# Designing a minibinder against a Paenibacillus MarR-type protein

A lone histidine stands among the leucines, isoleucines and phenylalanines of this site, a polar ring on a largely greasy helical surface with charged edges. The target is an HTH marR-type domain-containing protein from Paenibacillus, possibly one domain of it, and the binder was a three-helix minibinder of 67 residues.

Target sequence: MVRKFVKERDKVEVEGISLPGLLVLQKMCREGKQRLGDLAEELDFTSGAVTGLCDKLEKKALAQRIRSGGDRRSVWLDITPKGKEFVRRNRNVGLHGITLLFADMTEADLADIHRLFKLLIERIGQYSETLNLLAKGNAKPTDEDDNHRQGKYLSY

Starting binder: DEELRRYRRILEILLDLVRAAGPGDRAASTFASTIADIILDAYGDDPEARELVALARRVKEVVRELR

The two are predicted to dock like this:
């Protein structure tokens, strides 16, 4: 499920920009310029992937790199007026995607899914311990198992 | 509002998913973080959605902790 979501998300293009690109632009609208190192960490991207994302945003004039912020070695990304307009006209993309993913599911349906998911996760958490204890019990000698496992006793 | 309750429930499911997946599961973290970011963008300034926004931020914190 989760890997399929990531694959489908990576197919999304908004005027040639990826969904992570749109989310980065939206973040800059909310919070202002962003340090590239912070973006890499937040997106769990390699430095090369963040650089590639920033290159695409700059090529479309949606954002620009700047060297400001008090640390000359820090590279920042800031949104442009064209980028703000891009965000504004595409503001419905994210929520529409959530609406699609969970269409026809009521809050009660989601509560049931959550309850059943938690139950399964709890059972999975017990899986290895339960089976390890069973296997240890199966290997313990009983009077019958001791006699059987000690073939020399039976061969007398 | 039922829509806000639905989004809260979705984030609760994703929070438990990320915790169950544990450190280093990039696909689970990506899924949860993407949904949280969309919700933060849509509702970040909505005073009626403060609980939802707080939960979305909590998802982001947990994702960061599990890296």
């Amino acid at each position: 499920m989760v890997r399929k979501f990531v694959k489908e998300r990576d197919k999304v293009e908004v005027e040639g920009i990826s969904l992570p690109g749109l989310l980065v632009l939206q973040k800059m609208c909310r919070e202002g310029k962003q340090r590239l190192g912070d973006l890499a960490e937040e997106l769990d991207f390699t430095s090369g992937a963040v650089t590639g994302l920033c290159d695409k945003l700059e090529k479309k004039a949606l954002a620009q790199r700047i060297r400001s912020g008090g640390d000359r070695r820090s590279v920042w990304l800031d949104i442009t007026p064209k980028g703000k307009e891009f965000v504004r006209r595409n503001r419905n993309v994210g929520l529409h995607g959530i609406t699609l993913l969970f269409a026809d599911m009521t809050e009660a349906d989601l509560a049931d899914i959550h309850r059943l998911f938690k139950l399964l996760i709890e059972r999975i958490g017990q899986y290895s311990e339960t089976l390890n204890l069973l296997a240890k019990g199966n290997a313990k000698p009983t009077d019958e198992d001791d006699n059987h496992r000690q073939g020399k006793y039976l061969s007398y | 509002d039922e829509e806000l309750r639905r989004y809260r429930r979705i984030l609760e499911i994703l929070l438990d998913l990320v915790r169950a997946a544990g450190p280093g599961d990039r696909a689970a973290s990506t899924f949860a973080s993407t949904i949280a970011d969309i919700i933060l963008d849509a509702y970040g300034d909505d005073p009626e959605a403060r609980e939802l926004v707080a939960l979305a931020r909590r998802v982001k914190e947990v994702v960061r902790e599990l890296r």

Nothing here was measured: every structure and every effect on binding is a prediction. Each variant carried two binder mutations and was compared with the running best, so neither mutation could be judged alone.

## The first helix at Glu107 and the second at Arg30

Variant 1 put lysine in place of Arg6 and tyrosine in place of Arg9. Arg6 had hydrogen-bonded to the backbone of target Phe102 and Met105, while Arg9 had formed a salt bridge with target Glu107 and a hydrogen bond to His114. Computed binding went up, and this became the running best. Lys6 kept the Met105 bond, and Tyr9 lay against target Glu107, Leu110 and Ala111. A ring covering this partly nonpolar patch may have outweighed the lost polar bonds.

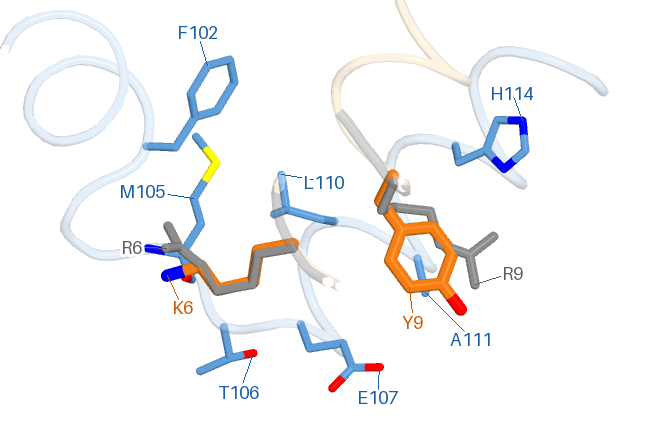
Lysine in place of Arg6 and tyrosine in place of Arg9 near target Met105, Glu107, Leu110 and His114, with old side chains gray, new ones orange and target residues blue. Each close-up shows one of several predicted models, with close polar atoms joined by dashes; some don't hold up in repeat predictions, and the text doesn't count them.

Variant 2 had methionine in place of Leu40, which only grazed target Arg30, and glutamate in place of Asp41, which bonded to target Gln26 and Arg30. Predicted binding was essentially unchanged, and the pair was left behind. Met40 found no steady partner. Glu41 lost the Gln26 hydrogen bond but kept the salt bridge, suggesting some latitude at this edge.

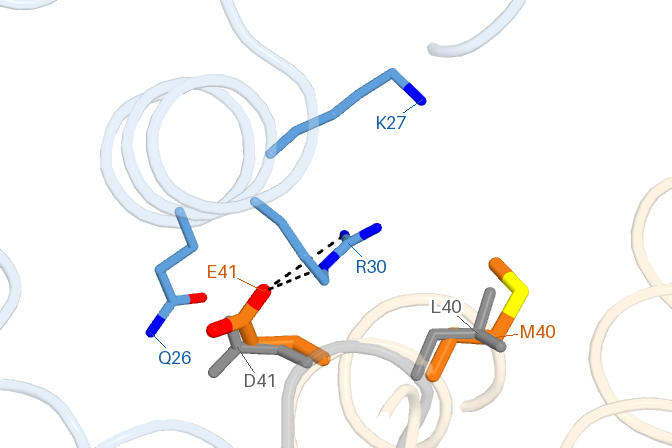
Glutamate in place of Asp41 and methionine in place of Leu40, beside target Gln26, Lys27 and Arg30.

## The hydrophobic center

Variant 3 brought asparagine in place of Ile35, which rested on target Phe5 and Ile98, and lysine in place of Ala42, which touched target Leu95. The pair was predicted to weaken binding and was dropped. Asn35 reached only Ile98, and although Lys42 still met Leu95, binder Tyr43 no longer did. Polar groups probably fitted poorly against this greasy surface.

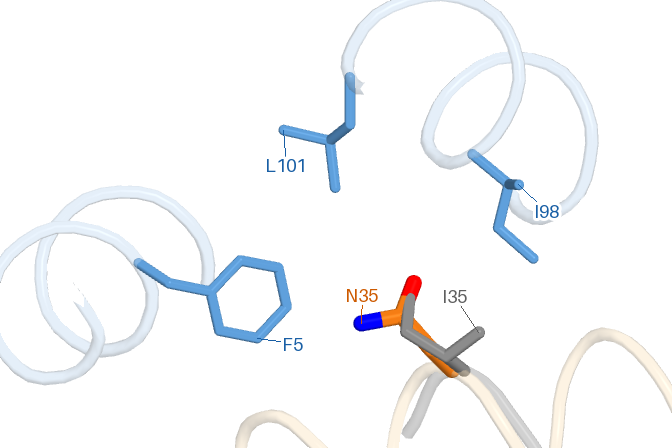
Asparagine in place of Ile35, with target Phe5, Ile98 and Leu101.

In variant 4, histidine stood in place of Tyr9 and methionine in place of Ile10. The tyrosine had covered target Glu107, Leu110 and Ala111, and the isoleucine had touched target Phe102 and Leu110. Computed binding held level, so the running best stayed. His9 kept the tyrosine's partners, while Met10 traded Leu110 for Ile98. Another ring and another flexible hydrophobe apparently did comparable work.

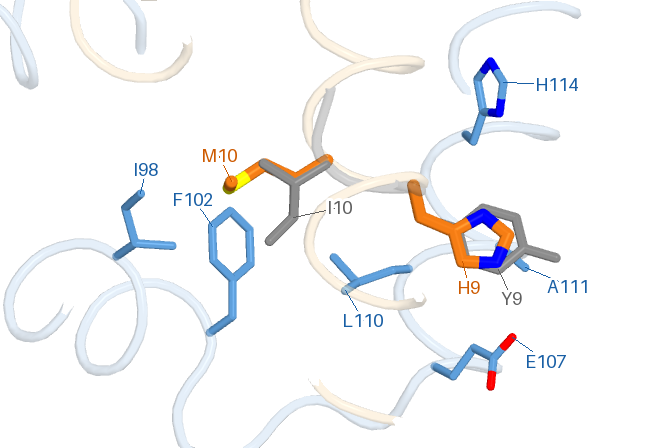
Histidine in place of Tyr9 and methionine in place of Ile10, near target Ile98, Phe102, Glu107 and Leu110.

## Ile121 and the acidic rim

Variant 5 placed glutamine in place of Ala20, a neighbor of target Ile121, and glutamate in place of Arg26, which was salt-bridged to target Asp44. The result was a predicted loss, and it was discarded. Gln20 still touched Ile121, but Glu26 had no lasting contact, and binder Lys60 lost its salt bridge to target Glu42. Reversing a charge beside an acidic rim was a plausible cause.

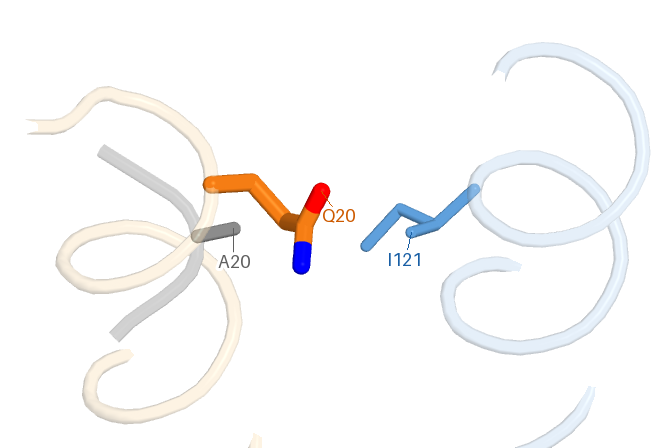
Glutamine in place of Ala20, next to target Ile121.

Variant 6 used phenylalanine in place of Ile13 and glutamate in place of Arg67. Ile13 had sat against target Ile113 and His114; Arg67 had engaged target Glu41 and Asp44. Computed binding went down, and neither mutation was kept. Phe13 reached further, to target Met1 and Phe117, but Glu67 now lay close to both acids. Repulsion, or crowding by the ring, may have outweighed the extra packing.

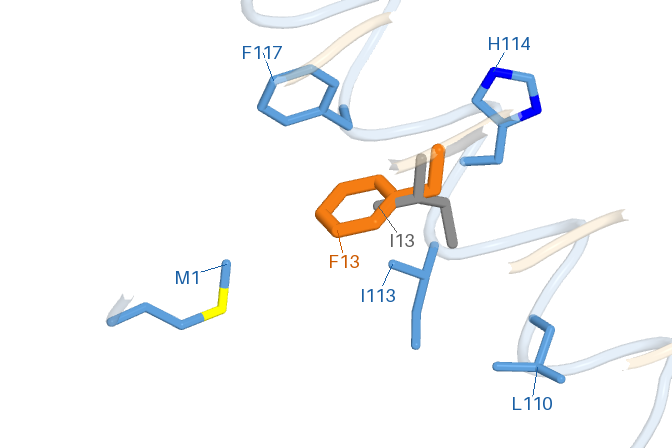
Phenylalanine in place of Ile13, among target Met1, Ile113, His114 and Phe117.

## Val6, Arg30 and the Ile98 patch

Variant 7 introduced asparagine in place of Thr30, which lay on target Val6, and lysine in place of Leu40, at the fringe of target Arg30. A large predicted loss ruled it out. The complex could not be modelled with confidence, so no new contacts could be read. Losing threonine's methyl group or bringing a positive charge near Arg30 might have mattered, but both were conjectures.

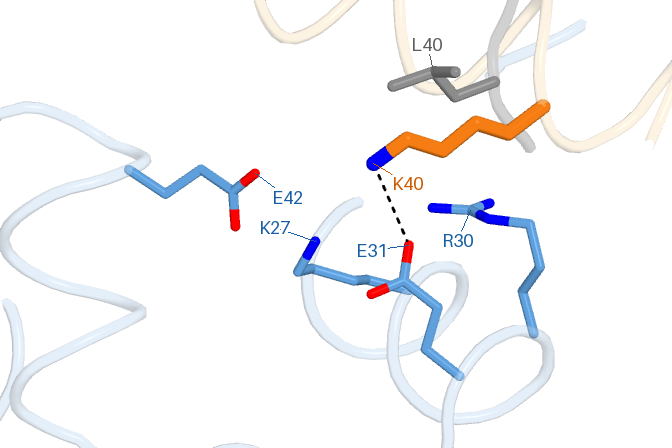
Lysine in place of Leu40, with target Lys27, Arg30, Glu31 and Glu42.

Variant 8 carried histidine in place of Tyr7, which touched target Leu95 and Ile98, and leucine in place of Ile39, also on Ile98. The predicted effect was negligible, and the running best stood. Leu39 maintained its contact, whereas His7 only brushed the tyrosine's partners, hinting that this ring contributed modestly.

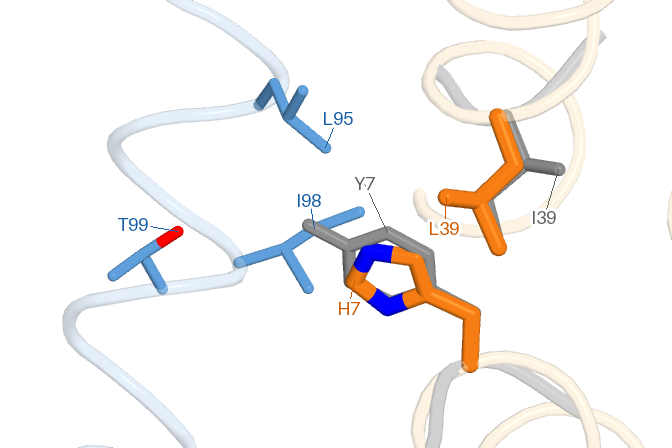
Histidine in place of Tyr7 and leucine in place of Ile39, by target Leu95, Ile98 and Thr99.

## Around His114 and the ends of the helices

Variant 9 set leucine in place of Asp16 and arginine in place of Ser29. Asp16 had hydrogen-bonded to target His114 and touched Phe117; Ser29 had no stable partner. These mutations were predicted to strengthen binding and were carried forward in the new running best. Leu16 spread over target Phe117, Lys118 and Ile121, and Arg29 formed a salt bridge with target Asp44. Both suited their surroundings, one covering nonpolar surface and the other meeting an acid, so either could have driven the gain.

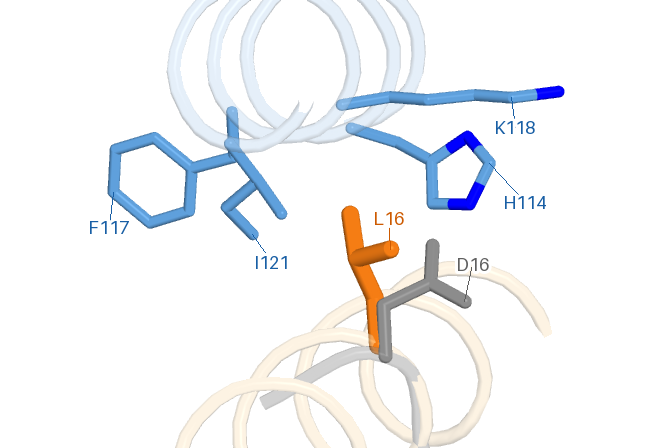
Leucine in place of Asp16, with target His114, Phe117, Lys118 and Ile121.

Variant 10 combined glutamate in place of Arg5, a salt-bridge partner of target Glu107, with asparagine in place of Tyr43, which leaned on target Leu95. It was predicted to destabilize the complex and was set aside. Glu5 faced Glu107 with a like charge, and Asn43 lost its hold on the target. Repulsion and lost hydrophobic cover probably both contributed.

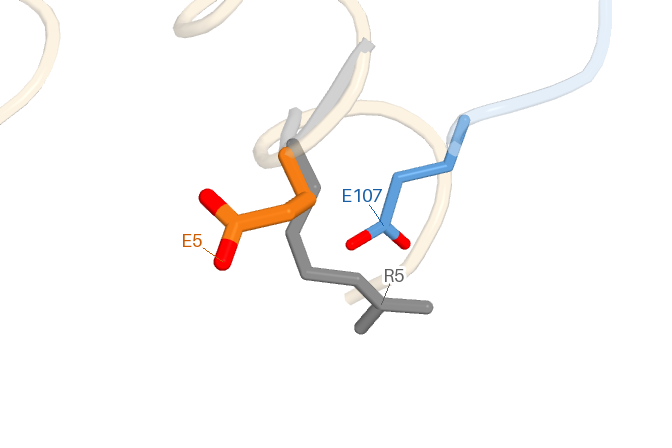
Glutamate in place of Arg5, opposite target Glu107.

Variant 11 had glutamine in place of Leu16, from the target's Phe117, Lys118 and Ile121 patch, and tryptophan in place of Phe31, which met target Val2 and Phe5. Computed binding fell, leaving the running best as it was. Gln16 hydrogen-bonded to His114 but left Phe117 and Ile121. Trp31 added target Met1, while binder Ala28 and Ile35 lost contacts nearby. The hydrogen bond seemed a poor trade, though the bulky indole may also have interfered.

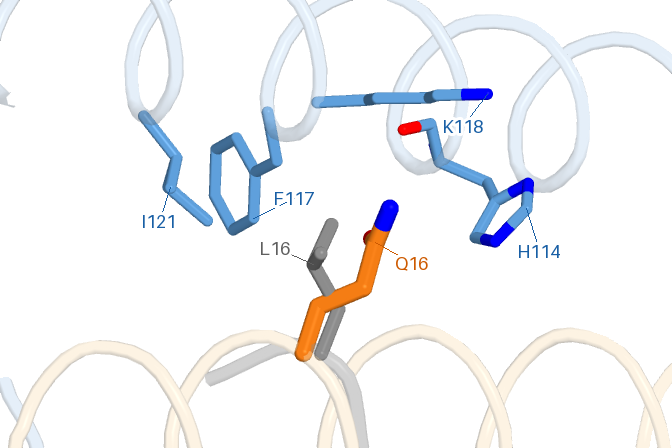
Glutamine in place of Leu16, near target His114, Phe117, Lys118 and Ile121.

Variant 12 took tyrosine in place of Leu16, on that same patch, and glutamate in place of Ile35, over target Phe5 and Ile98. It was predicted to weaken binding sharply and went no further. Tyr16 kept Lys118 and Ile121 but missed Phe117. Glu35 remained against Phe5 and Ile98, where burying a carboxylate would likely be costly.

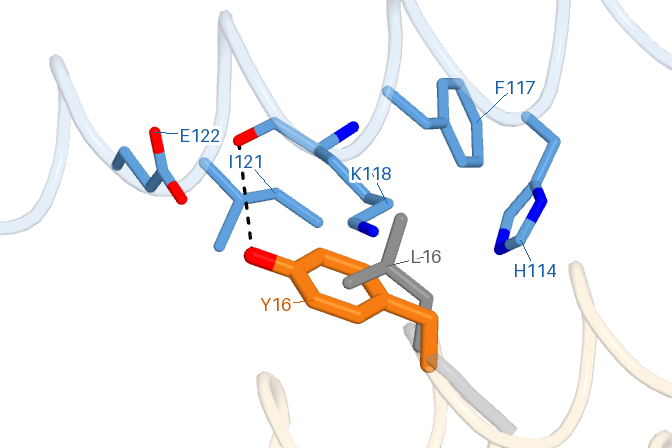
Tyrosine in place of Leu16, with target Phe117, Lys118, Ile121 and Glu122.

## The charged edges

Variant 13 put tyrosine in place of Asp41, the partner of target Gln26 and Arg30, and lysine in place of Arg64, which scarcely reached target Glu41. Computed binding stayed about the same, and the variant was not adopted. Tyr41 lay against target Gln26, Arg30 and Val87, perhaps making up in packing for the lost polar bonds. Lys64 remained peripheral.

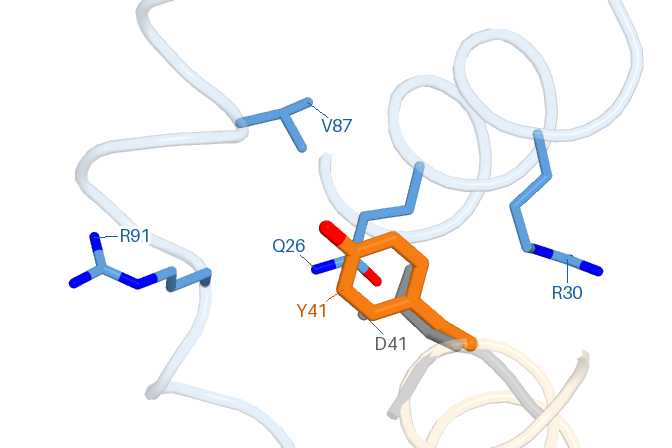
Tyrosine in place of Asp41, among target Gln26, Arg30, Val87 and Arg91.

Variant 14 paired arginine in place of Glu2 with isoleucine in place of Leu40. The old residues had only skimmed target Glu107 and Arg30, respectively. No clear predicted change followed, and neither was retained. Arg2 made no steady contact and Ile40 stayed marginal, as might be expected at the outskirts of an interface.

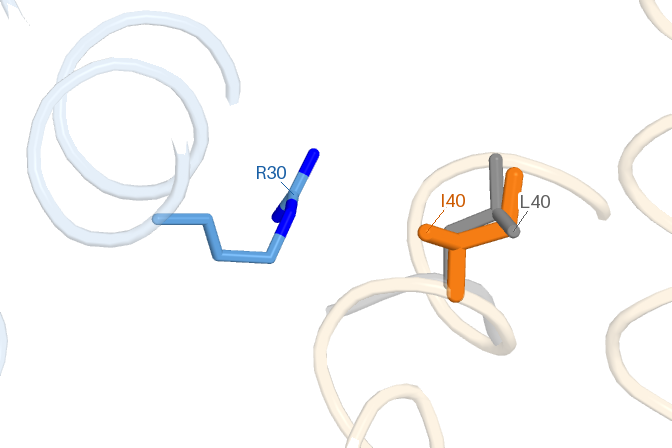
Isoleucine in place of Leu40, near target Arg30.

Variant 15 brought leucine in place of Ala20, against target Ile121, and tyrosine in place of Lys60, which was salt-bridged to target Glu42. This gave a predicted loss and was rejected. Leu20 gained no new partner, and binder Leu17 came away from target Phe117. Tyr60 touched Glu42 without pairing its charge. Crowding or the missing lysine could have been responsible, despite a new salt bridge from binder Arg64 to target Glu41.

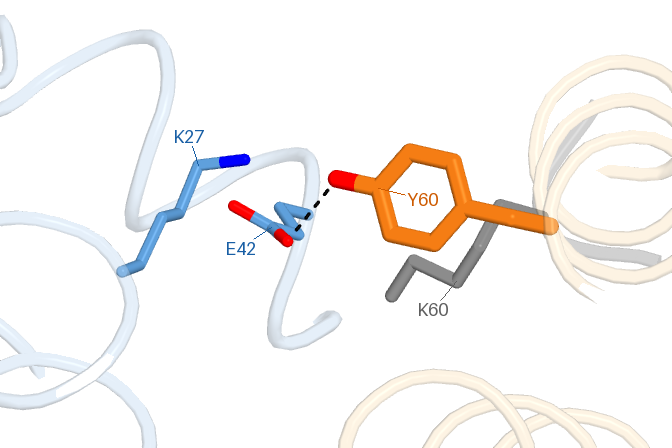
Tyrosine in place of Lys60, beside target Lys27 and Glu42.

## Packing around Phe117

Variant 16 used valine in place of Ile13, which now spanned target Leu110, Ile113, His114 and Phe117, and leucine in place of Phe31, on target Val2 and Phe5. Computed binding dropped, so both were abandoned. Leu31 kept its partners, but Val13 fell short of Leu110, and binder Leu16 slipped off Phe117 and Ile121. The smaller side chains probably filled the interface less well.

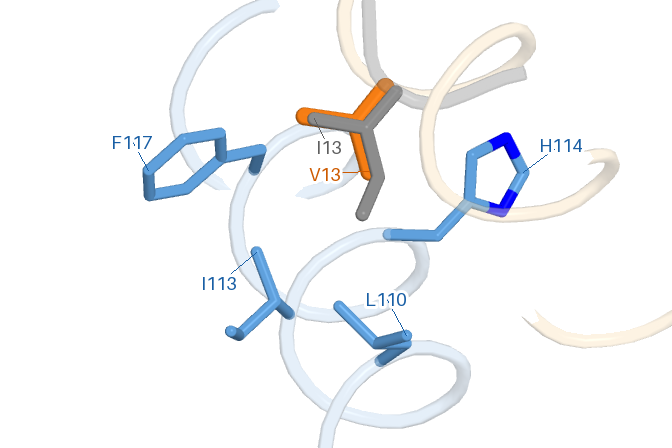
Valine in place of Ile13, with target Leu110, Ile113, His114 and Phe117.

Variant 17 had glutamine in place of Glu12, barely within reach of target His114, and phenylalanine in place of Leu16, on target Phe117, Lys118 and Ile121. The mutations were predicted to destabilize the complex and were not kept. Both new residues had the same partners as the old, so the contacts did not explain the loss.

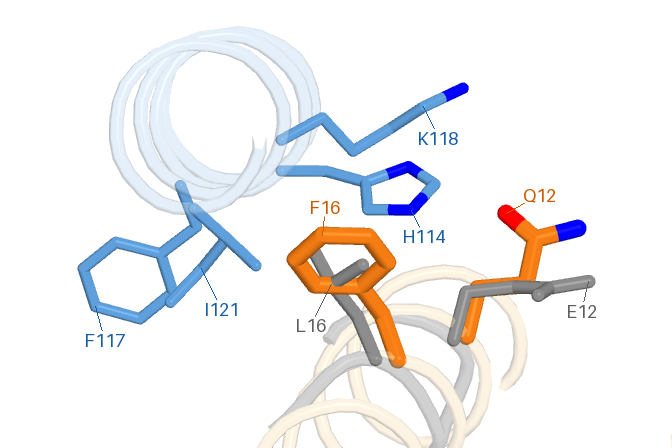
Phenylalanine in place of Leu16 and glutamine in place of Glu12, by target His114, Phe117, Lys118 and Ile121.

Variant 18 introduced leucine in place of Ile10, which touched target Phe102 and Leu110, and glutamate in place of Leu16, again on the Phe117 patch. Computed binding declined, and the running best remained. Leu10 lost Leu110, while Glu16 lost Ile121 and formed no salt bridge with the adjacent target Lys118. Thinner hydrophobic packing was the likely reason.

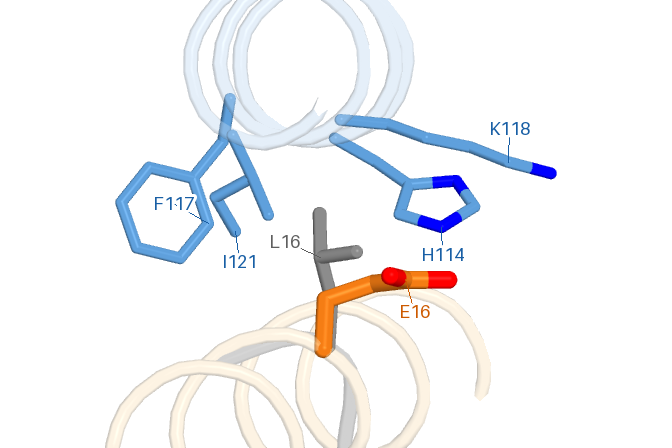
Glutamate in place of Leu16, with target His114, Phe117, Lys118 and Ile121.

## The whole interface

The best design overall was variant 9, with lysine in place of Arg6, tyrosine in place of Arg9, leucine in place of Asp16 and arginine in place of Ser29. It showed a large predicted gain over the start, and its interface was modelled with confidence.

Final binder: DEELRKYRYILEILLLLVRAAGPGDRAARTFASTIADIILDAYGDDPEARELVALARRVKEVVRELR

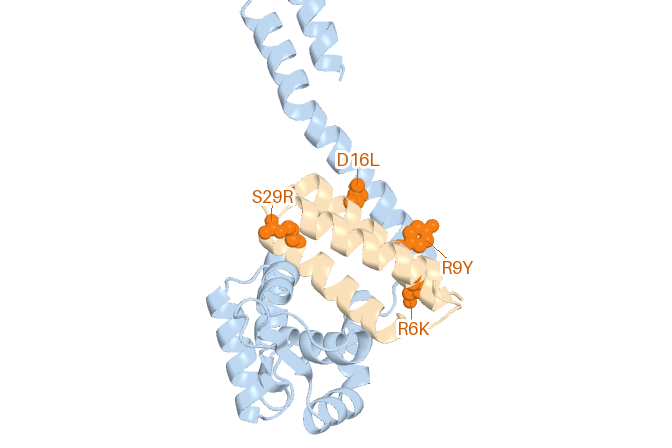
The whole final complex, with the target pale blue, the binder pale orange and side chains that differ from the start as orange spheres.

Within the limits of paired mutations, the predictions favored a hydrophobic center with well-matched side chains. On the binder's first helix, that meant a ring at position 9, isoleucine or methionine at 10, isoleucine at 13, leucine at 16 and alanine at 20, along the target surface from Phe102 to Ile121. On the second, it meant Phe31 and Ile35 against target Val2, Phe5 and Ile98, with Thr30 on Val6 and Ala42 and Tyr43 on Leu95.

At the edges, they favored positive binder residues: Arg5 for target Glu107, and Arg26, Arg29, Lys60 and Arg67 for the rim of target Glu41, Glu42 and Asp44. Binder positions 2, 7, 41 and 64 accepted the alternatives tried, and position 40 accepted other hydrophobes. The predictions argued against acids facing the target's acids, polar groups at position 35, resizing positions 13, 20 and 31, and giving up the packing of Leu16 for a hydrogen bond to target His114.